The surface covered by the starting nanobody was a face of β-strands, with neighbouring loops, on a DUF6265 domain-containing protein from Sphingomonadales. All structures and binding effects described here were predicted by computation, not measured.

Target: MTHPAPAQTVEGLGWLAGDWAELRGELLTEESWMPPRGGMLIGMNRAGTAERVAMFEFMRIAAGEGGRLALHVQPRGAPASAFPATAFTQNSITFENAAHDYPQRIRYWREGEVLMAEISLADGSKPFRWRFERKR

Starting nanobody: QVQLQESGGGLVQAGGSLRLSCAASGTTFGPYLEGWYRQAPGKQREWVAGIFQNGTTFYADFVKGRFTISRDNAKNTVFLQMNSLKPEDTAVYYCNRKLLGRLGSDGPWGKGTQVTVSS

Predicted structure:
Amino acid sequence: MTHPAPAQTVEGLGWLAGDWAELRGELLTEESWMPPRGGMLIGMNRAGTAERVAMFEFMRIAAGEGGRLALHVQPRGAPASAFPATAFTQNSITFENAAHDYPQRIRYWREGEVLMAEISLADGSKPFRWRFERKR
Amino acid sequence: QVQLQESGGGLVQAGGSLRLSCAASGTTFGPYLEGWYRQAPGKQREWVAGIFQNGTTFYADFVKGRFTISRDNAKNTVFLQMNSLKPEDTAVYYCNRKLLGRLGSDGPWGKGTQVTVSS
């Protein structure tokens, strides 16, 4: 007899939805997330300059085996790598997969109107962050 | 488009040293992570060392202390200095440059350079 912890659902991730951009010098990084619907958030990113797209990824957040949310990332449309959720709050979520070389941890959170994204090793070392503002 | 070319491999006795180079050509814009990987016969490719564009380095546990990754920005070249080599370091060594994202791009890869360490 066990009492499972309530699974977080995608409906609690509405704060992630939107069209986001960070400009760092000439490097433009864009990320978009559809609002949660039907148990899934669907997203994408791309990065490059005005003249060239250098990278893109398709993404989804959905419950996987056992009801735990996971982030699935498809770089350039390749088969997804899955990062199960390990922590969340009202305005943050952390995904981890220690089997990856880098990153092993992916975090999203809000700071007011800003969407923060961070990748790192599992222990939080070697971080890299994006500070996204809503696109107008 | 970036193209990568490894060099510096060869045959060396155990305890010896080699310095691998990875020359990149083409336009690069970051943020990116460059790395060395290796693949021994019958094994999966495994990560060895990485260097961020800002020079920060990190290493797999099995090679830390023996190998040093570095970058010469003027030459657009990444190096792997390998000291105290062991027969188990025998592998084809590949370099890779990844533009950072949630996972980032999976390429490009170099063609590899053979390192053989005799006992």
């Amino acid at each position: 007899m066990t009492h499972p912890a309530p699974a977080q659902t995608v409906e609690g991730l509405g704060w992630l939805a939107g069209d986001w951009a960070e400009l760092r010098g000439e490097l433009l990084t864009e990320e978009s997330w559809m609002p949660p619907r039907g148990g899934m958030l669907i997203g994408m990113n791309r990065a490059g300059t005005a003249e060239r797209v250098a990278m893109f990824e398709f993404m989804r957040i959905a419950a996987g085996e056992g009801g735990r949310l996971a982030l699935h990332v498809q770089p350039r449309g390749a088969p997804a790598s899955a990062f199960p959720a390990t922590a969340f709050t009202q305005n943050s979520i952390t995904f981890e997969n220690a089997a990856h070389d880098y990153p092993q941890r992916i975090r999203y959170w809000r700071e007011g109107e800003v969407l923060m994204a961070e990748i790192s090793l599992a222990d939080g070392s070697k971080p890299f962050r994006w500070r996204f503002e809503r696109k107008r | 488009q970036v193209q990568l070319q490894e060099s510096g491999g060869g045959l060396v006795q155990a305890g010896g040293s080699l310095r691998l180079s990875c020359a990149a050509s083409g336009t690069t814009f970051g943020p990116y992570l460059e790395g060395w990987y290796r693949q021994a016969p019958g094994k999966q490719r495994e990560w060895v060392a990485g260097i961020f564009q800002n020079g920060t380095t990190f290493y797999a546990d099995f090679v830390k202390g023996r190998f040093t990754i570095s970058r010469d920005n003027a030459k657009n070249t990444v190096f792997l200095q390998m000291n105290s080599l062991k027969p188990e370091d025998t592998a084809v060594y590949y370099c890779n440059r990844k533009l950072l994202g949630r996972l980032g791009s999976d390429g490009p890869w170099g063609k590899g350079t053979q390192v053989t360490v005799s006992s």

Numbering ran sequentially along each chain, without an antibody scheme. The binder's CDR3 lay along target Glu57, while CDR1 reached target Leu27 and CDR2 met target Tyr102 and Lys126. This design served as the first lead.

The first mutant, p.Gly104Arg, replaced a CDR3 glycine whose backbone hydrogen-bonded to target Glu57. Set against the current lead, it was a weaker predicted binder. No reliable pose emerged, perhaps because the loop had no room for a side chain there.

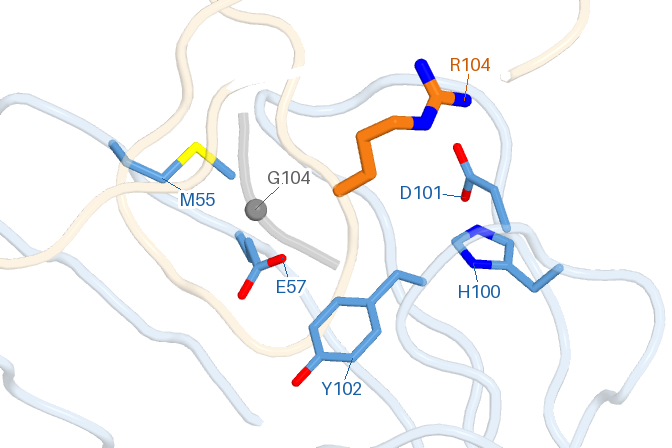
Substitution p.Gly104Arg near target Met55, Glu57 and His100, with the old side chain gray, the new one orange and target residues blue. The close-ups each come from a single predicted structure, whose polar contacts are dashed; some don't hold up in repeat predictions, and the text doesn't count them.

In p.Leu99Pro/p.Leu100Lys, two CDR3 leucines were replaced, the first resting on target Ala54 and the second on target Ile119 and Phe128. Modelling suggested that the binder lost affinity. Its placement became uncertain; either a constrained backbone or a charge on a hydrophobic patch could have been responsible.

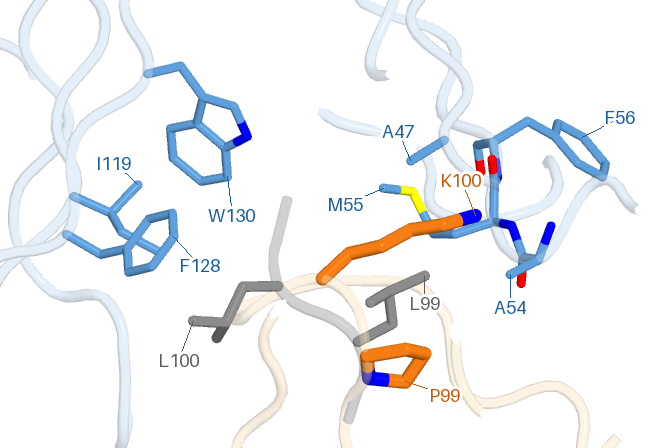
Substitutions p.Leu99Pro/p.Leu100Lys, overlaid on the earlier pose, near target Ala54, Ile119 and Phe128.

Mutant p.Leu33Met/p.Leu99Gly altered a CDR1 contact with target Tyr102 and the CDR3 contact with target Ala54. Swapped into the current lead, the pair left predicted binding about the same and was not kept. Methionine still met Tyr102, while glycine held no lasting contact, suggesting that binder Leu99 contributed little.

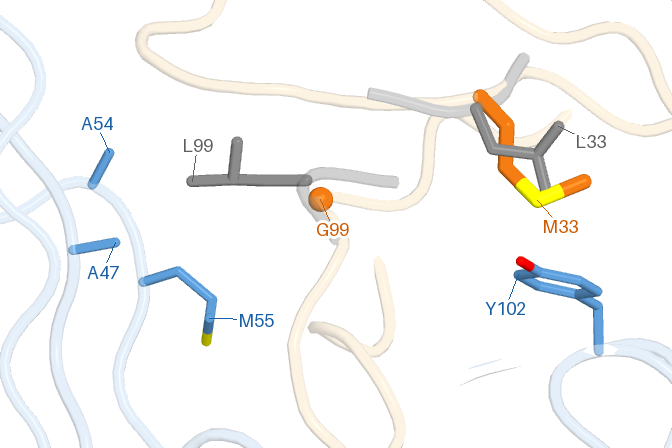
Substitutions p.Leu33Met/p.Leu99Gly near target Ala54 and Tyr102.

Next came p.Phe58Ile/p.Gly101Ser. The CDR2 phenylalanine had lain against target Tyr102 and Lys126, and the CDR3 glycine had grazed target Glu57, Ile119 and Trp130. The pair greatly improved predicted binding and became the current lead. Isoleucine kept both partners, and serine hydrogen-bonded to target Asn45 and Glu57. A small hydroxyl plausibly suited this polar spot, though neither substitution was tested alone.

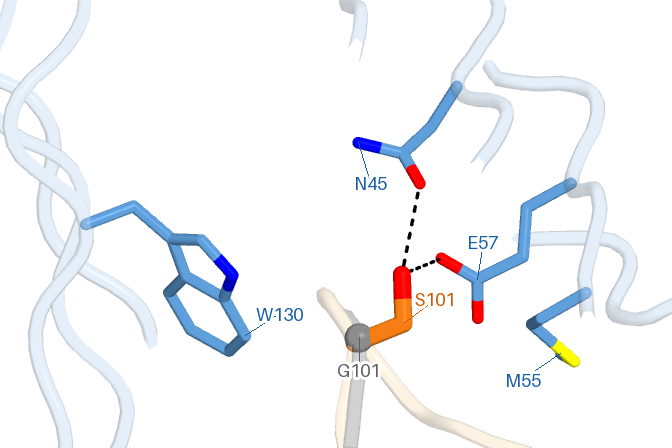
Substitution p.Gly101Ser near target Asn45, Glu57 and Trp130.

Mutant p.Lys98Arg changed a CDR3 lysine that hydrogen-bonded to the backbone of target Tyr102. It was predicted to be strongly affinity-lowering. Arginine found no stable partner despite keeping the charge, so its broader tip probably fitted poorly where lysine's amine had sat.

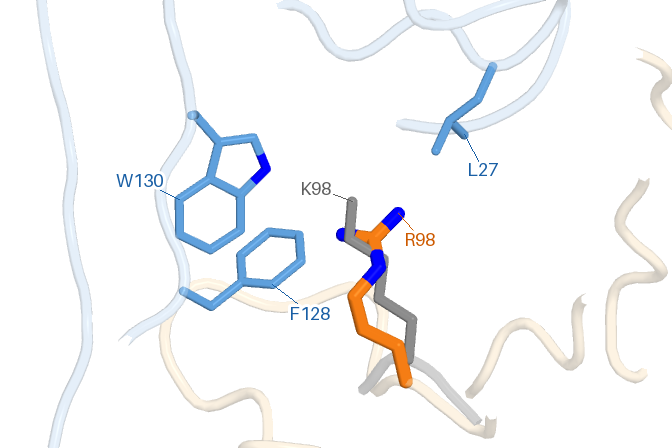
Substitution p.Lys98Arg, with the old binder overlaid on the new pose, near target Leu27, Phe128 and Trp130.

With p.Gly104Val, a branched side chain replaced the CDR3 glycine bonded to target Glu57. This mutant was a far weaker predicted binder than the current lead. It could not be placed reliably, again suggesting a need for glycine's small size or backbone freedom.

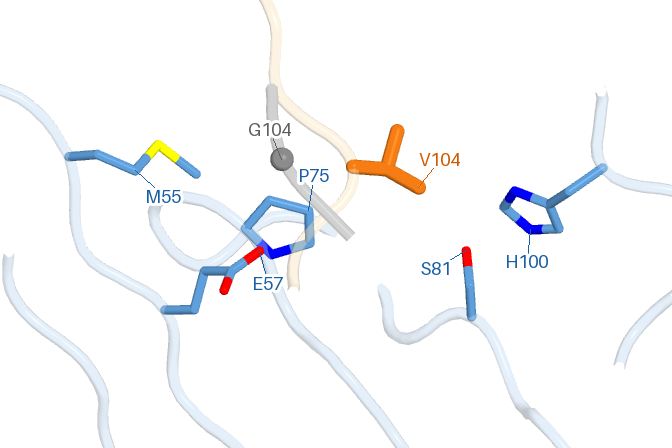
Substitution p.Gly104Val, overlaid on the earlier pose, near target Met55, Glu57 and Pro75.

In CDR1, p.Gly30Lys replaced a glycine that only brushed target Leu27. Modelling suggested a large loss of affinity. No dependable pose remained to explain it, although a positive charge may have been unwelcome there.

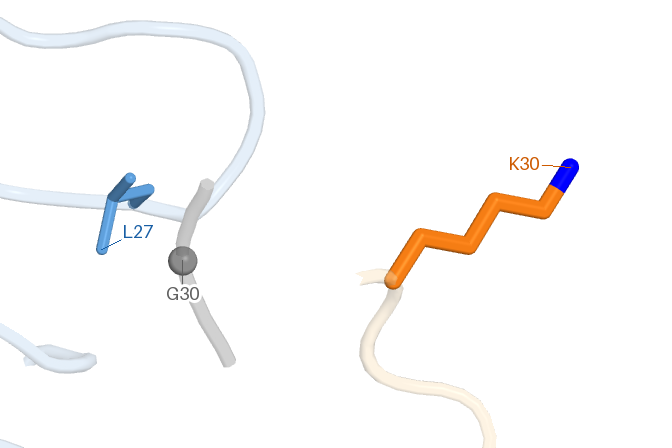
Substitution p.Gly30Lys, overlaid on the earlier pose, near target Leu27.

Mutant p.Glu34Asp shortened a CDR1 acid that had no regular contact with the target. The change boosted predicted binding and was carried forward. Aspartate made no steady contact either, so the interface offered no explanation.

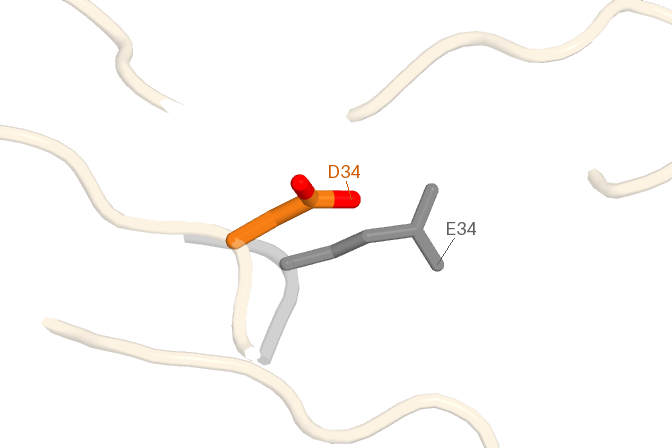
Substitution p.Glu34Asp, with no target residue close enough to draw.

In CDR3, p.Ser101Tyr/p.Arg102Val replaced the serine bonded to target Glu57 and its neighbouring arginine. That arginine had formed a salt bridge with target Glu31, hydrogen-bonded to target Glu57 and Tyr108, and lain against target Met59, Val73 and Trp130. The pair worsened predicted binding. Tyrosine settled on target Leu27, Ala47, Ala54 and Phe128, while valine reached only target Met55 and Glu57. The new packing apparently could not replace the lost polar bonds.

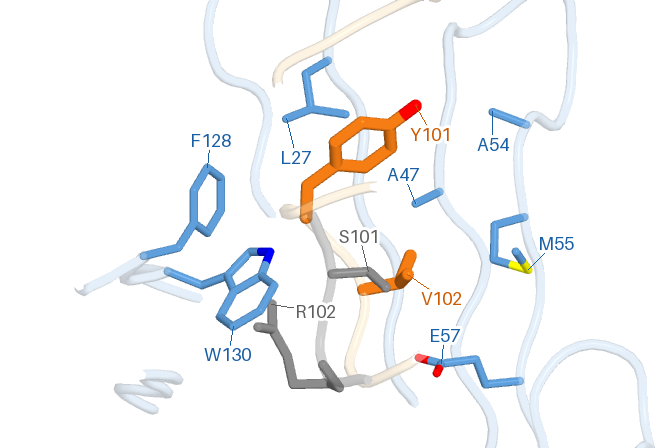
Substitutions p.Ser101Tyr/p.Arg102Val, with the old binder overlaid on the new pose, near target Leu27, Met55, Glu57 and Phe128.

Mutant p.Leu33Tyr/p.Thr57Glu/p.Gly104Tyr spanned all three CDRs, at residues that respectively touched target Tyr102, grazed target Lys126 and bonded to target Glu57. It was classed by prediction as strongly affinity-lowering. No credible pose was found. Losing binder Gly104 might have sufficed, given the earlier results, but the other substitutions could have contributed.

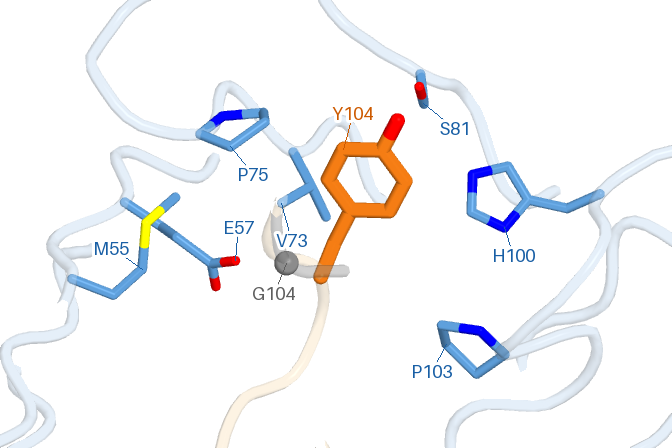
Substitution p.Gly104Tyr near target Glu57, Pro75 and His100.

Mutant p.Gly30Gln returned to the CDR1 glycine at the edge of target Leu27. It was a stronger predicted binder and became the current lead. Glutamine packed against Leu27, so a long side chain could fit, and lysine's earlier loss more likely reflected charge than size.

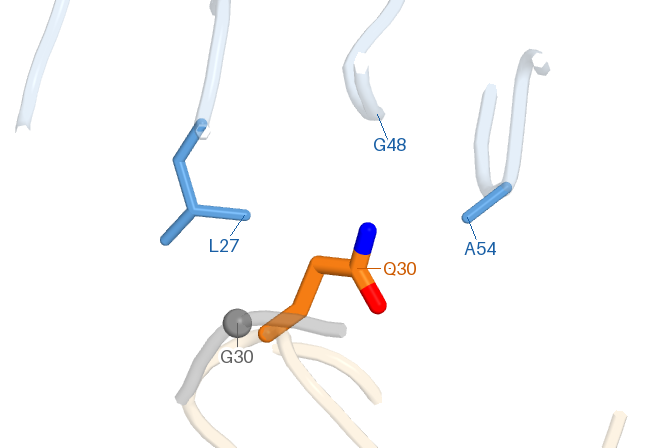
Substitution p.Gly30Gln near target Leu27, Gly48 and Ala54.

Two CDR3 residues changed in p.Lys98Arg/p.Leu103Gly. The lysine had bonded to target Asp101 and Tyr102; the leucine had covered target Val73, Pro75, Phe83 and His100, with its backbone bonded to target Glu57. Modelling suggested that affinity fell. Arginine lost the Asp101 salt bridge and barely reached Tyr102, while glycine kept only the backbone bond. Arginine was the likelier cause, having been harmful alone.

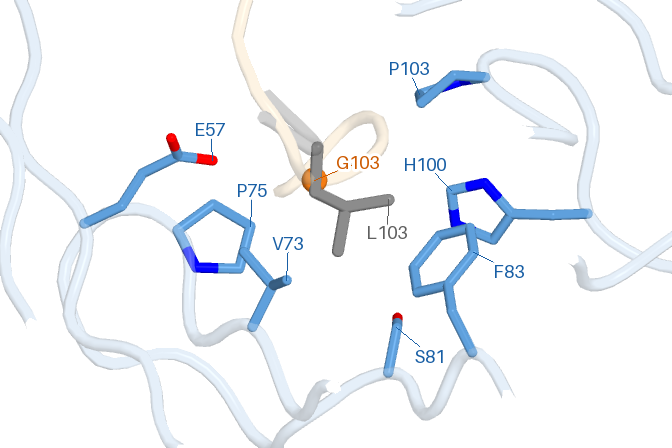
Substitution p.Leu103Gly near target Glu57, Val73, Pro75 and Phe83.

Mutant p.Phe29Ile/p.Thr56Ser/p.Leu103Gly combined the same leucine replacement with changes to a CDR1 phenylalanine lacking steady contacts and a CDR2 threonine grazing target Lys126. Together they boosted predicted binding, and all three entered the current lead. Isoleucine packed against target Glu26 and Leu27, serine met Lys126, and glycine kept the bond to target Glu57. Binder Gln30 also moved from Leu27 to target Met55. Credit could not be divided, but the leucine's packing appeared dispensable in this combination.

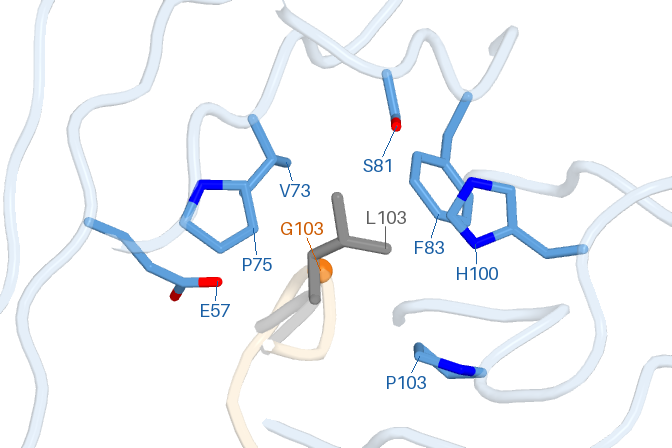
Substitution p.Leu103Gly near target Glu57, Pro75 and His100.

Next, p.Pro31Glu/p.Leu99Ser/p.Gly104Thr replaced a CDR1 proline on target Phe128, a CDR3 leucine now on target Met55, and the glycine skimming target Glu57, Pro75 and Pro103. Predicted binding worsened sharply. The pose shifted, with the new glutamate touching Met55 and forming a salt bridge to target Arg76, while serine and threonine made only glancing contacts. Binder Leu100 also left target Ile119. The new bridge apparently could not offset the displacement.

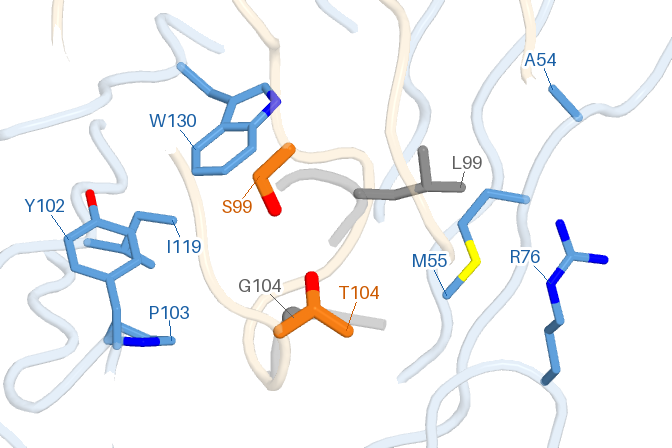
Substitutions p.Leu99Ser/p.Gly104Thr near target Met55, Tyr102, Pro103 and Ile119.

Mutant p.Asp106Ser changed a CDR3 aspartate with a backbone hydrogen bond to target Arg76. It was predicted to be affinity-preserving and was not adopted. Serine kept no consistent contact, suggesting that this bond mattered little.

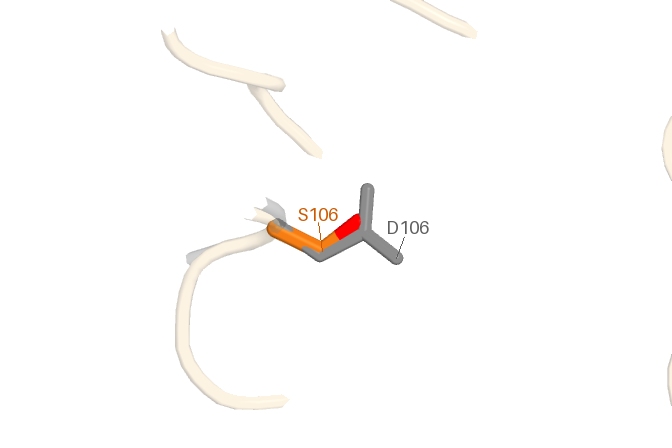
Substitution p.Asp106Ser, with no target residue close enough to draw.

In p.Arg102Lys, lysine replaced the CDR3 arginine that bonded to target Glu31 and Glu57 and lay against target Met59, Ile106, Tyr108 and Trp130. It was a weaker predicted binder than the current lead. Lysine kept both bonds but traded Met59 for target Val73, and binder Lys98 lost its salt bridge to target Asp101. Charge alone seemed insufficient; arginine's flat guanidinium probably filled the site better.

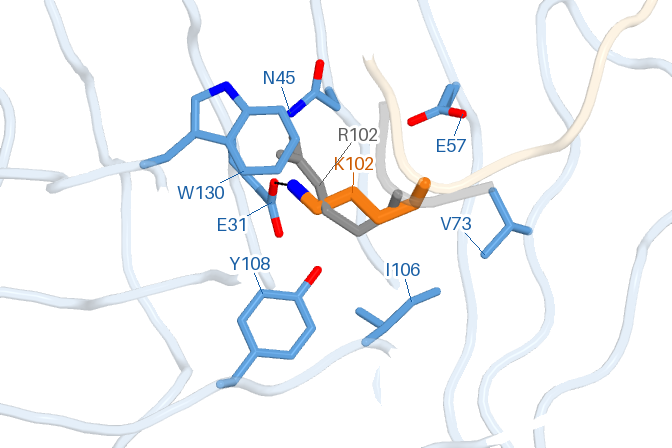
Substitution p.Arg102Lys near target Glu31, Glu57, Tyr108 and Trp130.

Mutant p.Ile29Pro/p.Leu100Tyr/p.Ser101Gly altered the CDR1 contact with target Glu26 and Leu27, the CDR3 leucine on target Tyr102, Ile119 and Phe128, and the serine touching target Met55 and bonded to target Glu57. Modelling suggested a loss of affinity. Tyrosine kept the leucine's partners and added target Trp130, but proline and glycine only skimmed the surface. The lost CDR1 packing and serine hydrogen bond may have outweighed that addition.

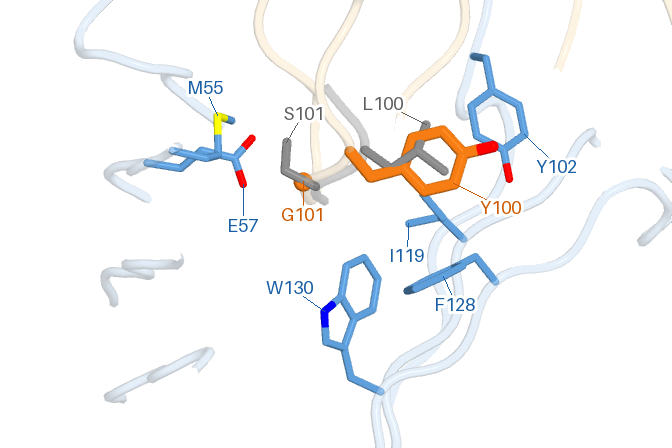
Substitutions p.Leu100Tyr/p.Ser101Gly near target Glu57, Ile119, Phe128 and Trp130.

Mutant p.Pro31Val/p.Arg102Asn changed the CDR1 proline on target Phe128 and the CDR3 arginine paired with target Glu31. The pair impaired predicted binding. Valine still met Phe128, and asparagine hydrogen-bonded to target Glu57 and Tyr108 but lost Glu31, Met59 and Trp130. The shorter, neutral side chain was the likelier cause.

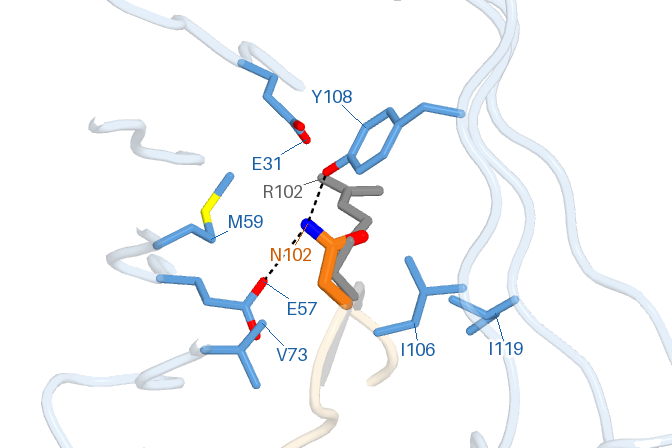
Substitution p.Arg102Asn near target Glu31, Glu57 and Tyr108.

The best design overall carried p.Phe29Ile/p.Gly30Gln/p.Glu34Asp/p.Thr56Ser/p.Phe58Ile/p.Gly101Ser/p.Leu103Gly. It was predicted to bind far better than the starting nanobody, with a confidently modelled interface.

Final nanobody: QVQLQESGGGLVQAGGSLRLSCAASGTTIQPYLDGWYRQAPGKQREWVAGIFQNGSTIYADFVKGRFTISRDNAKNTVFLQMNSLKPEDTAVYYCNRKLLSRGGSDGPWGKGTQVTVSS

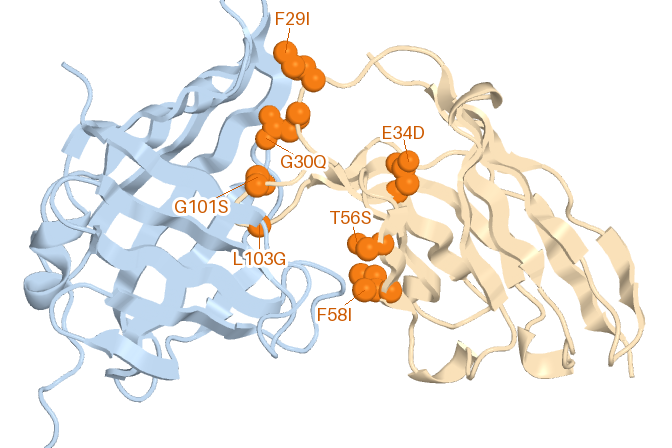
The whole final complex, with the target pale blue, the binder pale orange and side chains that differ from the start as orange spheres.

The predictions favoured a CDR3 held along target Glu57 by backbone hydrogen bonds, apparently helped by a small hydroxyl at binder position 101. They favoured arginine at binder 102, reaching target Glu31 across a hydrophobic and aromatic site, and lysine at binder 98, beside target Asp101 and Tyr102. Exchanging either basic residue for the other lowered predicted binding. Every mutant that replaced binder Gly104 also fared worse, even once that glycine's contacts were slight.

Around this core, the favoured design kept binder Leu100 on target Ile119 and Phe128, Pro31 on Phe128, and Ile29 on target Leu27, with CDR2 against target Lys126. The predictions preferred neutral glutamine at binder 30, where lysine was one to avoid, and aspartate at binder 34 for reasons that remained unclear. Binder positions 99, 103 and 106 appeared more forgiving, each accepting a smaller residue in at least one mutant.